The target is a bacterial protein containing a 3-hydroxyacyl-CoA dehydrogenase C-terminal domain, and the sequence here may be just one domain of it. Its binding site is a largely helical surface that mixes hydrophobic and charged side chains.

Target sequence: MGPFKLADFSGLDIGYHARLETYQVTGDPKDAPPKALEARVTRGQLGRKTGRGFYDWSTTPPTPTTD

Starting minibinder, 86 residues: SEALREKRRTARQLFRQMKRDAASLKKVVEKRGEGKSDDEREALKRKYVLPVLENHADNVKEVAGDDDKALVRRAEAFKARTLANI

Predicted starting complex, target first:
């Protein structure tokens, strides 16, 4: 499974907050949450549990989102 | 079957992500826990580590289920060890 689909399984809120908190203590740019992840969390698109994240889970198989 | 193999692969990927997140969140607890009491450090673990590990362990259980009970037990054991050792 690709990393974006896996992120949707984990929950984008979980991944976002783990990355944000880590970045705040390390200051390492590689730890910063990607903007695409932050945007989706802000819009309430948290992945499989909300039906939409990096993928649209209303389809079978799930299809990538472009927004 | 191919569907079963994919589910087992996904569950193992979730467990690997759990281990990576645990390593990162130990840094958060260590840094923010400097100079704090034992009670304050425990609160940091509950705030930053427990929800993430619970989420991953629950997802491993959901995906693996009866198809890989050993992996489910490994994820639960890893959660417990990580929380005890931070």
């Amino acid at each position: 499974m690709g990393p974006f689909k896996l992120a949707d399984f984990s929950g984008l809120d979980i991944g976002y907050h783990a990355r944000l908190e880590t970045y705040q203590v390390t200051g390492d740019p590689k730890d910063a949450p990607p903007k695409a992840l932050e945007a989706r969390v802000t819009r309430g698109q948290l992945g499989r549990k909300t039906g939409r994240g990096f993928y649209d889970w209303s389809t079978t198989p799930p299809t990538p989102t472009t927004d | 079957s191919e569907a079963l193999r994919e589910k087992r692969r996904t569950a193992r990927q979730l467990f690997r992500q759990m281990k990576r997140d645990a390593a990162s969140l130990k840094k958060v607890v260590e840094k923010r826990g400097e100079g704090k009491s034992d009670d304050e450090r425990e609160a940091l673990k509950r705030k930053y580590v427990l929800p993430v590990l619970e989420n991953h362990a629950d997802n491993v259980k959901e995906v693996a289920g009866d198809d890989d009970k050993a992996l489910v037990r490994r994820a639960e054991a890893f959660k417990a060890r990580t929380l005890a050792n931070i």

Binder helix 1 runs from target Met1 and Leu6 to Ala18, Glu21 and Val25, while helix 2 meets target Phe9, Ser10, Ile14 and Arg48. Every structure and outcome here is a model's prediction, not an experimental result. Each mutant is built from and compared with the parent, the best binder so far.

Problem: Is binding better after T10V, L14Y, R32A and V63T, or not?

Solution: Not. It is predicted to be far worse. In the parent, Thr10, Leu14 and Val63 rest against target Met1, Leu6 and Phe9 respectively, and Arg32 forms a salt bridge with target Glu21. The mutant has no reliable modelled placement, so the damage cannot be traced to one replacement.

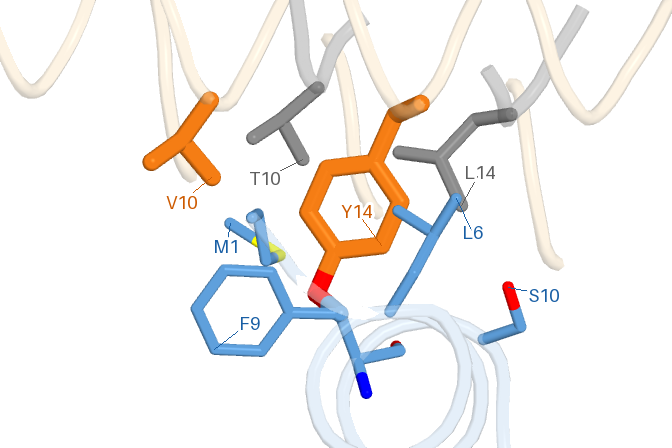
L14Y and T10V, with old side chains gray, new ones orange, and target Met1, Leu6, Phe9 and Ser10 blue. Each close-up shows one of several predicted models, with close polar atoms joined by dashes; only those that persist from model to model count as bonds in the text.

Problem: If we introduce R32F and E62L, should we expect the binder to improve?

Solution: No, expect a steep decline. The parent's Arg32 and Glu62 pair with target Glu21 and Arg48, and hydrophobic side chains can form neither salt bridge. That may explain the drop, though the modelled complex is too uncertain to inspect.

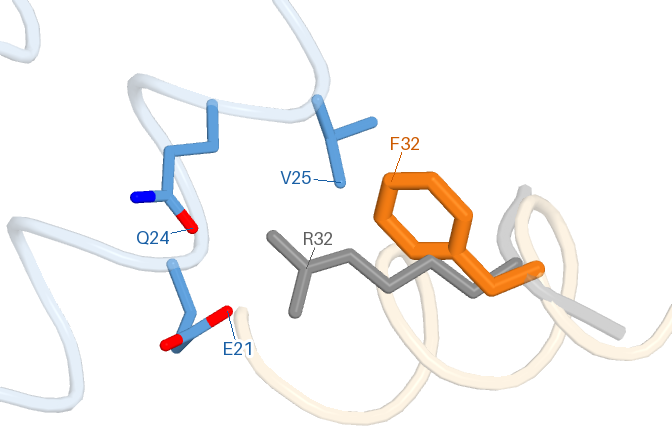
R32F beside target Glu21, Gln24 and Val25.

Problem: Would ordering Q17L with E30R give us a better binder than we have now?

Solution: Yes, a better binder is predicted. Neither original helix 1 residue holds a steady contact. Leu17 now grazes target Ser10, while Arg30 makes no lasting contact. Elsewhere, binder Glu6 gains a hydrogen bond to the target Met1 backbone, and binder Asn59 trades its backbone hydrogen bond at target Phe9 for packing. These small changes offer no clear explanation. Both replacements carry forward.

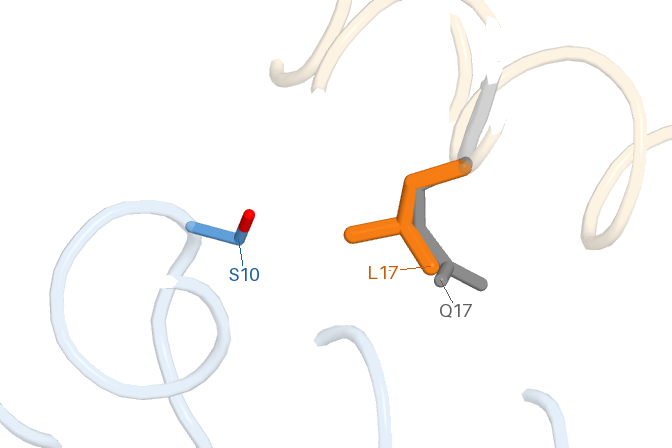
Q17L beside target Ser10.

Problem: Is D21Y with R81E positive, negative or null for affinity?

Solution: Null, most likely, by prediction. Binder Asp21 only brushes target Ile14 and Ala18, whereas tyrosine lies against target Gly15 and Ala18. Binder position 81, on helix 3, stays out of the interface. The added packing brings no net gain, so the parent stays.

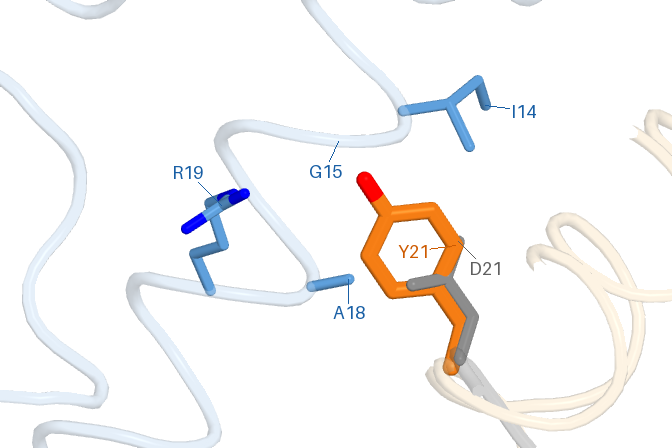
D21Y with target Ile14, Gly15, Ala18 and Arg19.

Problem: True or false: T10S with L25F strengthens binding?

Solution: False; predicted binding gets much weaker. Binder Ser10 still meets target Met1. Where binder Leu25 sits on target Ala18, phenylalanine also reaches target His17 and Glu21, but binder Ser24 and Asn59 lose their packing. The larger ring may disturb how the helices seat.

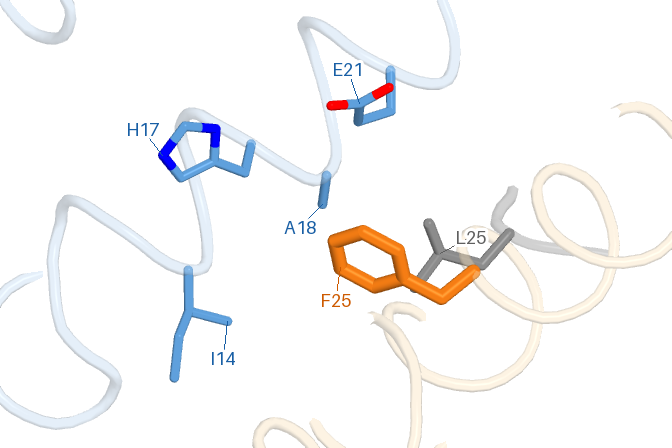
L25F with target Ile14, His17, Ala18 and Glu21.

Problem: What do T10V and L25F do to complex formation?

Solution: It is predicted to be strongly disfavoured. Binder Val10 keeps the contact with target Met1, and the new ring meets target Ala18 and Glu21. Binder Ser24 and Asn59 again let go of target Thr22 and Phe9. The repetition points to L25F, although both mutants also replace Thr10.

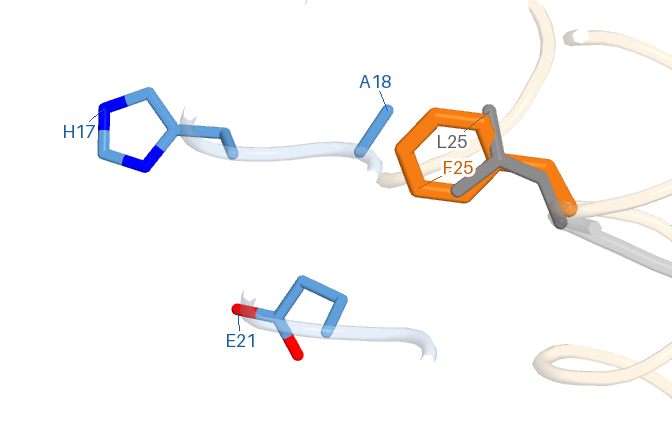
L25F with target His17, Ala18 and Glu21.

Problem: Is binding better after Q13W and L17H, or not?

Solution: Not. Modelled binding is far worse. Tryptophan keeps binder Gln13's contact with target Leu6 but loses its hydrogen bond to the target Met1 backbone. Binder position 17 now skims target Leu6 instead of Ser10. The missing bond is a plausible cost, but either replacement could contribute.

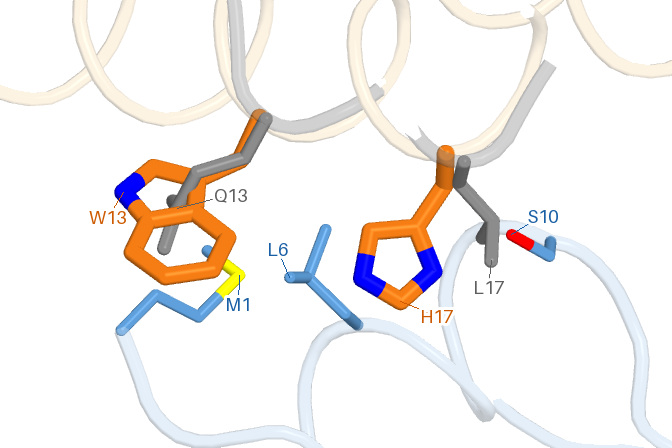
Q13W and L17H near target Met1, Leu6 and Ser10.

Problem: Should we expect improvement from Q13V, L25Y, R32Y and E62P?

Solution: No, expect a large decline. No trustworthy bound arrangement emerges. The binder gives up Gln13's hydrogen-bonding amide and both salt-bridging side chains, enlarges Leu25, and puts a proline, which often disrupts helices, into helix 2. Any of these could hurt.

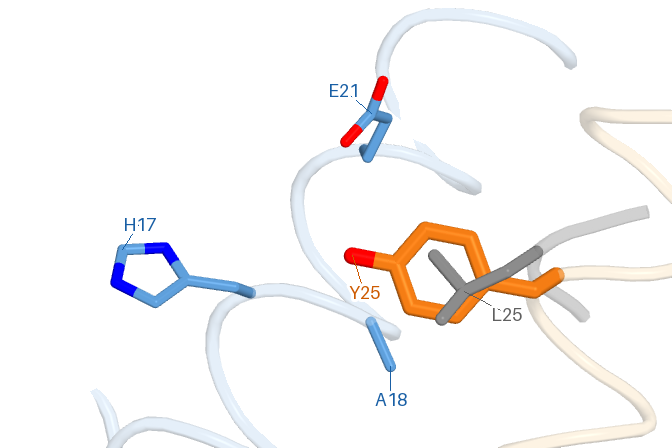
L25Y near target His17, Ala18 and Glu21.

Problem: Would ordering D21I with V52K get us a better binder?

Solution: No, an equivalent one is predicted. Binder Ile21 firms up a faint contact with target Ala18. Binder Lys52 keeps valine's contact with target Ile14, adds target His17 and Ala18, and forms a salt bridge with target Glu21. Binder Arg32 loses its own bridge to that glutamate, so the changes may cancel.

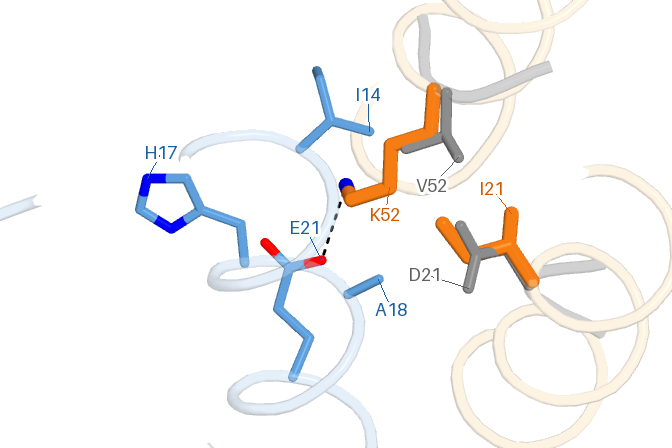
V52K and D21I with target Ile14, His17, Ala18 and Glu21.

Problem: How does Q13M with S24Q rate for affinity: positive, negative or null?

Solution: Negative, the prediction says. Both positions keep their packing, against target Leu6 and Thr22 respectively, but methionine cannot reproduce glutamine's hydrogen bond to the target Met1 backbone. Binder Arg20 also ends up near target Arg19, where like charges may repel.

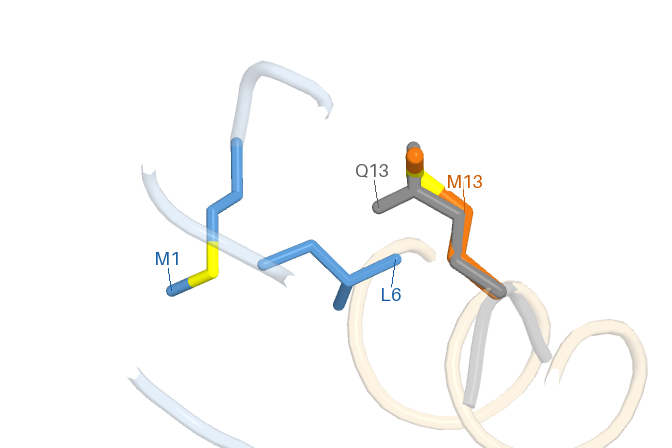
Q13M beside target Met1 and Leu6.

Problem: True or false: K27Y with E62R strengthens binding?

Solution: False; computed binding is much weaker. Binder Tyr27 settles against target Val25 and Thr26, which lysine hardly reaches. However, E62R exchanges the salt bridge to target Arg48 for a nearby positive charge, the likelier culprit. Binder Leu14 and Asn59 also lose their packing against target Phe9.

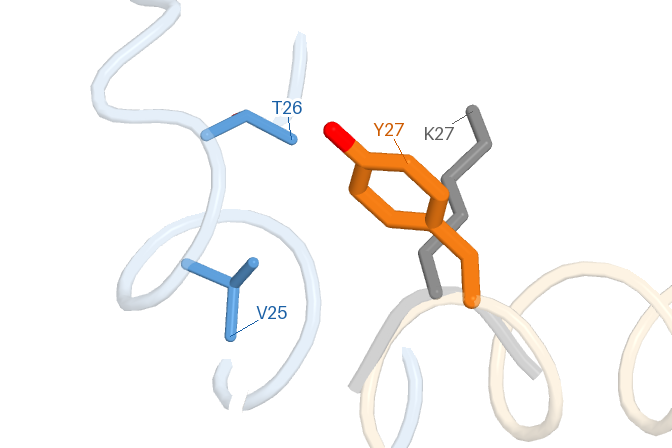
K27Y beside target Val25 and Thr26.

Problem: How do N59L and I86Q affect complex formation?

Solution: It is predicted to be favoured. On helix 2, binder Asn59 leans on target Phe9, and leucine covers both Phe9 and Ser10 there. A hydrophobic side chain plausibly suits that aromatic ring. Binder position 86 has no steady contact either way, making N59L the likelier contributor, though it is not tested alone. Both replacements join the parent.

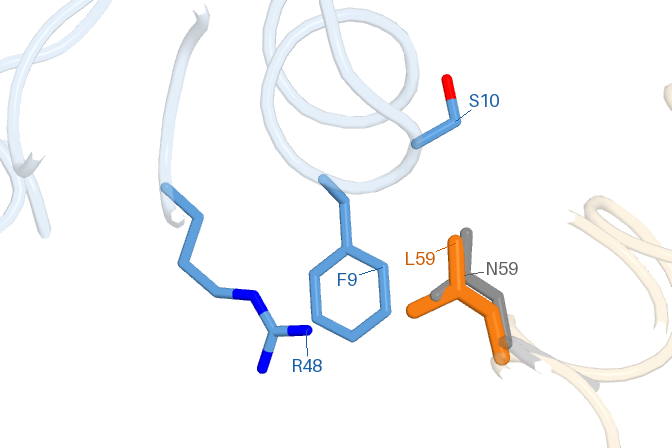
N59L with target Phe9, Ser10 and Arg48.

Problem: Is binding better after A3E, D21Y, A57I and E76K, or not?

Solution: Better, yes, as modelled. Only Tyr21 contacts the target, spreading over its Ile14, Gly15 and Ala18 where aspartate just grazes Ala18. Binder Leu17 gains packing against target Leu6 and binder His56 hydrogen-bonds to target Ser10, while binder Val52 leaves target Ile14. Since D21Y brings no gain alongside R81E, the other replacements or the newer parent may matter. All four carry forward.

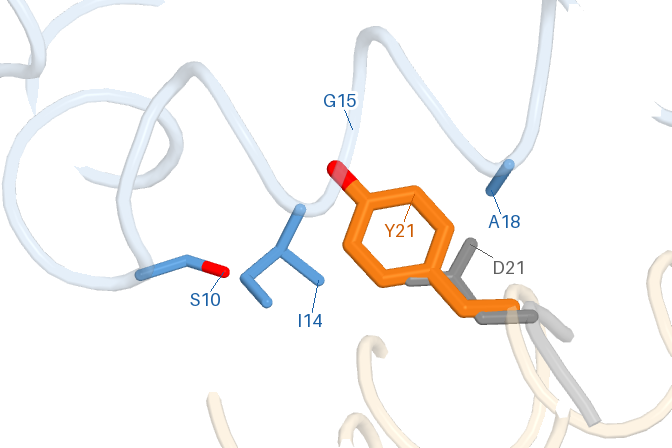
D21Y with target Ser10, Ile14, Gly15 and Ala18.

Problem: If we introduce L4I and L59N, should we expect improvement?

Solution: No, expect a decline. Binder position 4 lies outside the interface. Restoring Asn59 swaps leucine's packing against target Phe9 and Ser10 for a hydrogen bond to the Phe9 backbone, further suggesting that this spot prefers hydrophobic cover.

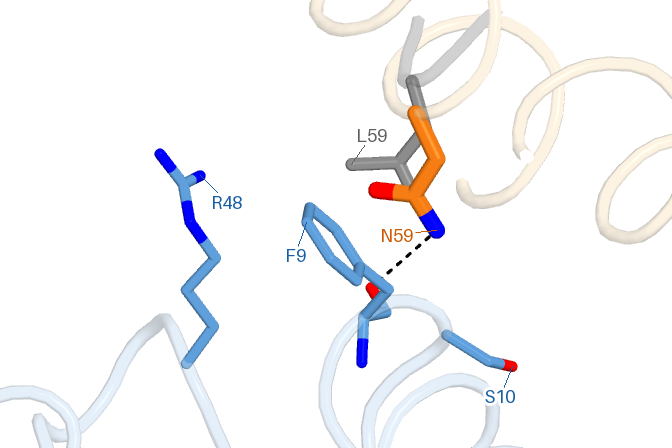
L59N with target Phe9, Ser10 and Arg48.

Problem: Would ordering R9H, L14Q, R32L and E62P give us a better binder?

Solution: No, a far worse one is predicted. Both salt bridges vanish, although binder Leu32 still meets target Glu21 and Thr22. Binder Gln14 scarcely reaches target Leu6 and Phe9, leucine's packing partners, and binder His9 has no steady contact. The whole binder shifts and its Gln13 loses its hold, so blame is hard to assign.

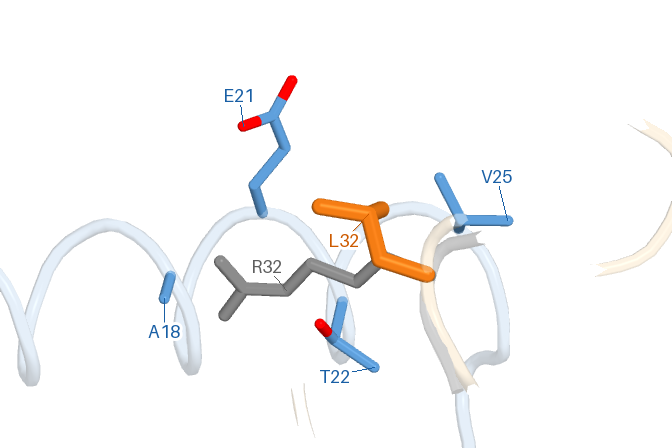
R32L near target Ala18, Glu21, Thr22 and Val25, with the old binder laid onto the new pose.

Problem: Is T10L with R32Q positive, negative or null for affinity?

Solution: Null is the expected result. Binder Leu10 keeps target Met1 and adds target Phe9. Binder Gln32 gives up arginine's salt bridge and hydrogen bond, only brushing target Glu21 and Val25. Either the new packing compensates, or Arg32 matters less than its contacts suggest. The parent stays.

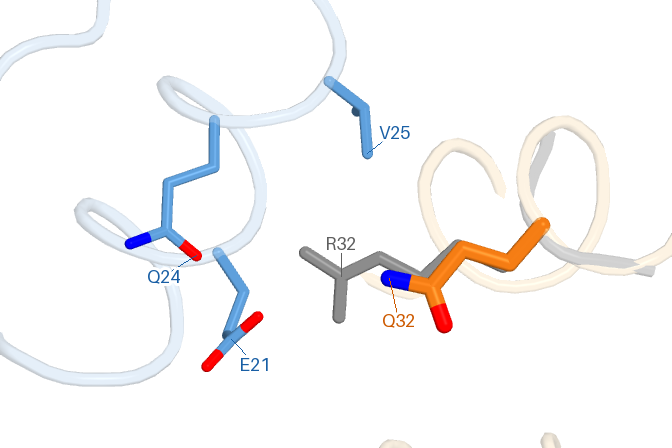
R32Q beside target Glu21, Gln24 and Val25.

Problem: True or false: L17H with R32M strengthens binding?

Solution: False; predicted binding weakens sharply. Binder His17 keeps leucine's contact with target Leu6 and adds a hydrogen bond to target Ser10, while binder Met32 retains only a faint touch on target Glu21. Because the previous mutant tolerates losing Arg32, partly burying a polar histidine may be costly, but the contacts don't settle it.

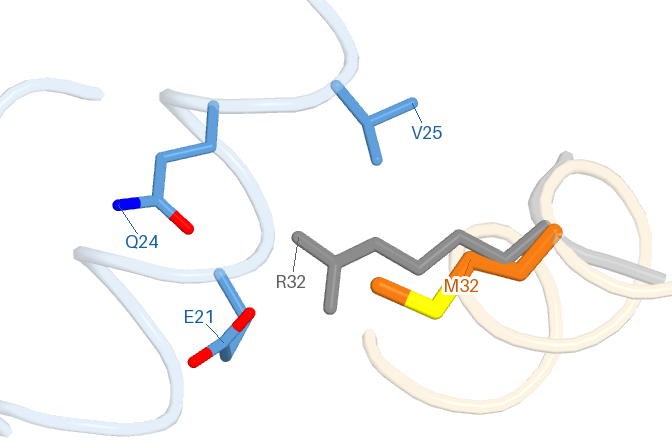
R32M beside target Glu21, Gln24 and Val25.

Problem: What happens to complex formation with E6R and V28I?

Solution: It is predicted to be disfavoured. Binder position 6 loses its slight contact with target Met1. Binder Ile28 keeps target Glu21 and Val25 but loses Thr22, and binder Lys31 and Arg32 stop packing against target Val25. The extra methyl group may crowd a snug fit.

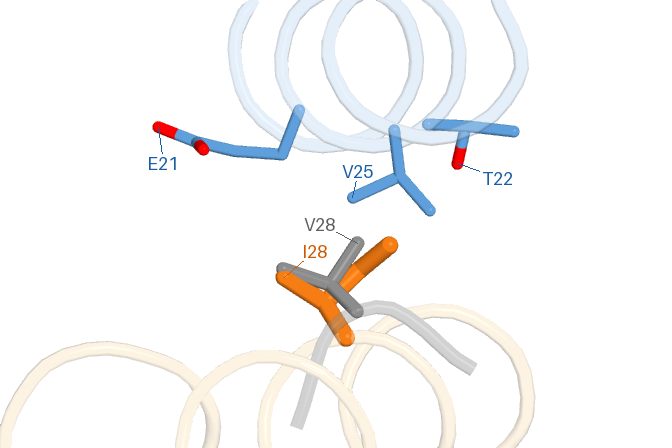
V28I with target Glu21, Thr22 and Val25.

Problem: Is binding better after L14Q and E62F, or not?

Solution: Not. It is computed to be worse. Binder Gln14 keeps target Leu6 but trades target Phe9 for a hydrogen bond to target Ser10, while binder His56 loses its bond to that serine. Binder Phe62 lies against target Phe9 and Arg48 without glutamate's salt bridge. The new contacts apparently fail to repay the losses.

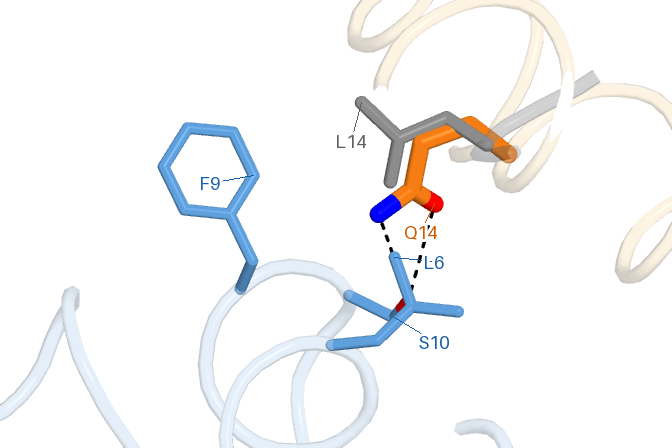
L14Q with target Leu6, Phe9 and Ser10.

The best design carries A3E, Q17L, D21Y, E30R, A57I, N59L, E76K and I86Q. It is predicted to bind far better than the start, with a confidently modelled interface.

Final sequence: SEELREKRRTARQLFRLMKRYAASLKKVVRKRGEGKSDDEREALKRKYVLPVLENHIDLVKEVAGDDDKALVRRAKAFKARTLANQ

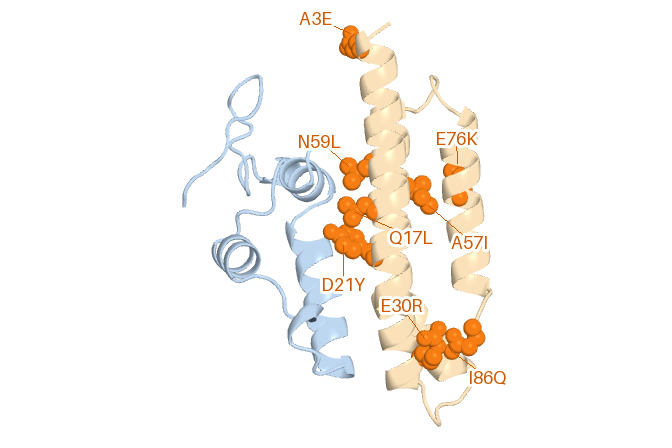
The final complex, with the target pale blue, the binder pale orange, and side chains that differ from the start as orange spheres.

The predictions favour hydrophobic cover over target Leu6 and Phe9, supplied by binder Leu14, Leu17, Leu59 and Val63. The small target residues Gly15 and Ala18 leave room for binder Tyr21, though its benefit appears only in combination. Nearby, moderately sized binder Leu25 and Val28 seem to fit better than larger substitutes.

Around that packing, the favoured polar contacts are binder Gln13 with the target Met1 backbone, binder Asn55 and His56 with target Ser10, and an acidic binder Glu62 facing target Arg48. Binder Arg32 pairs with target Glu21, although glutamine is tolerated there alongside T10L.

Because replacements always come in groups, the warnings are inferences. The predictions lean against enlarging binder positions 25 and 28, placing glutamine at 14 or histidine at 17, and giving up the hydrogen bond at 13 or the negative charge at 62.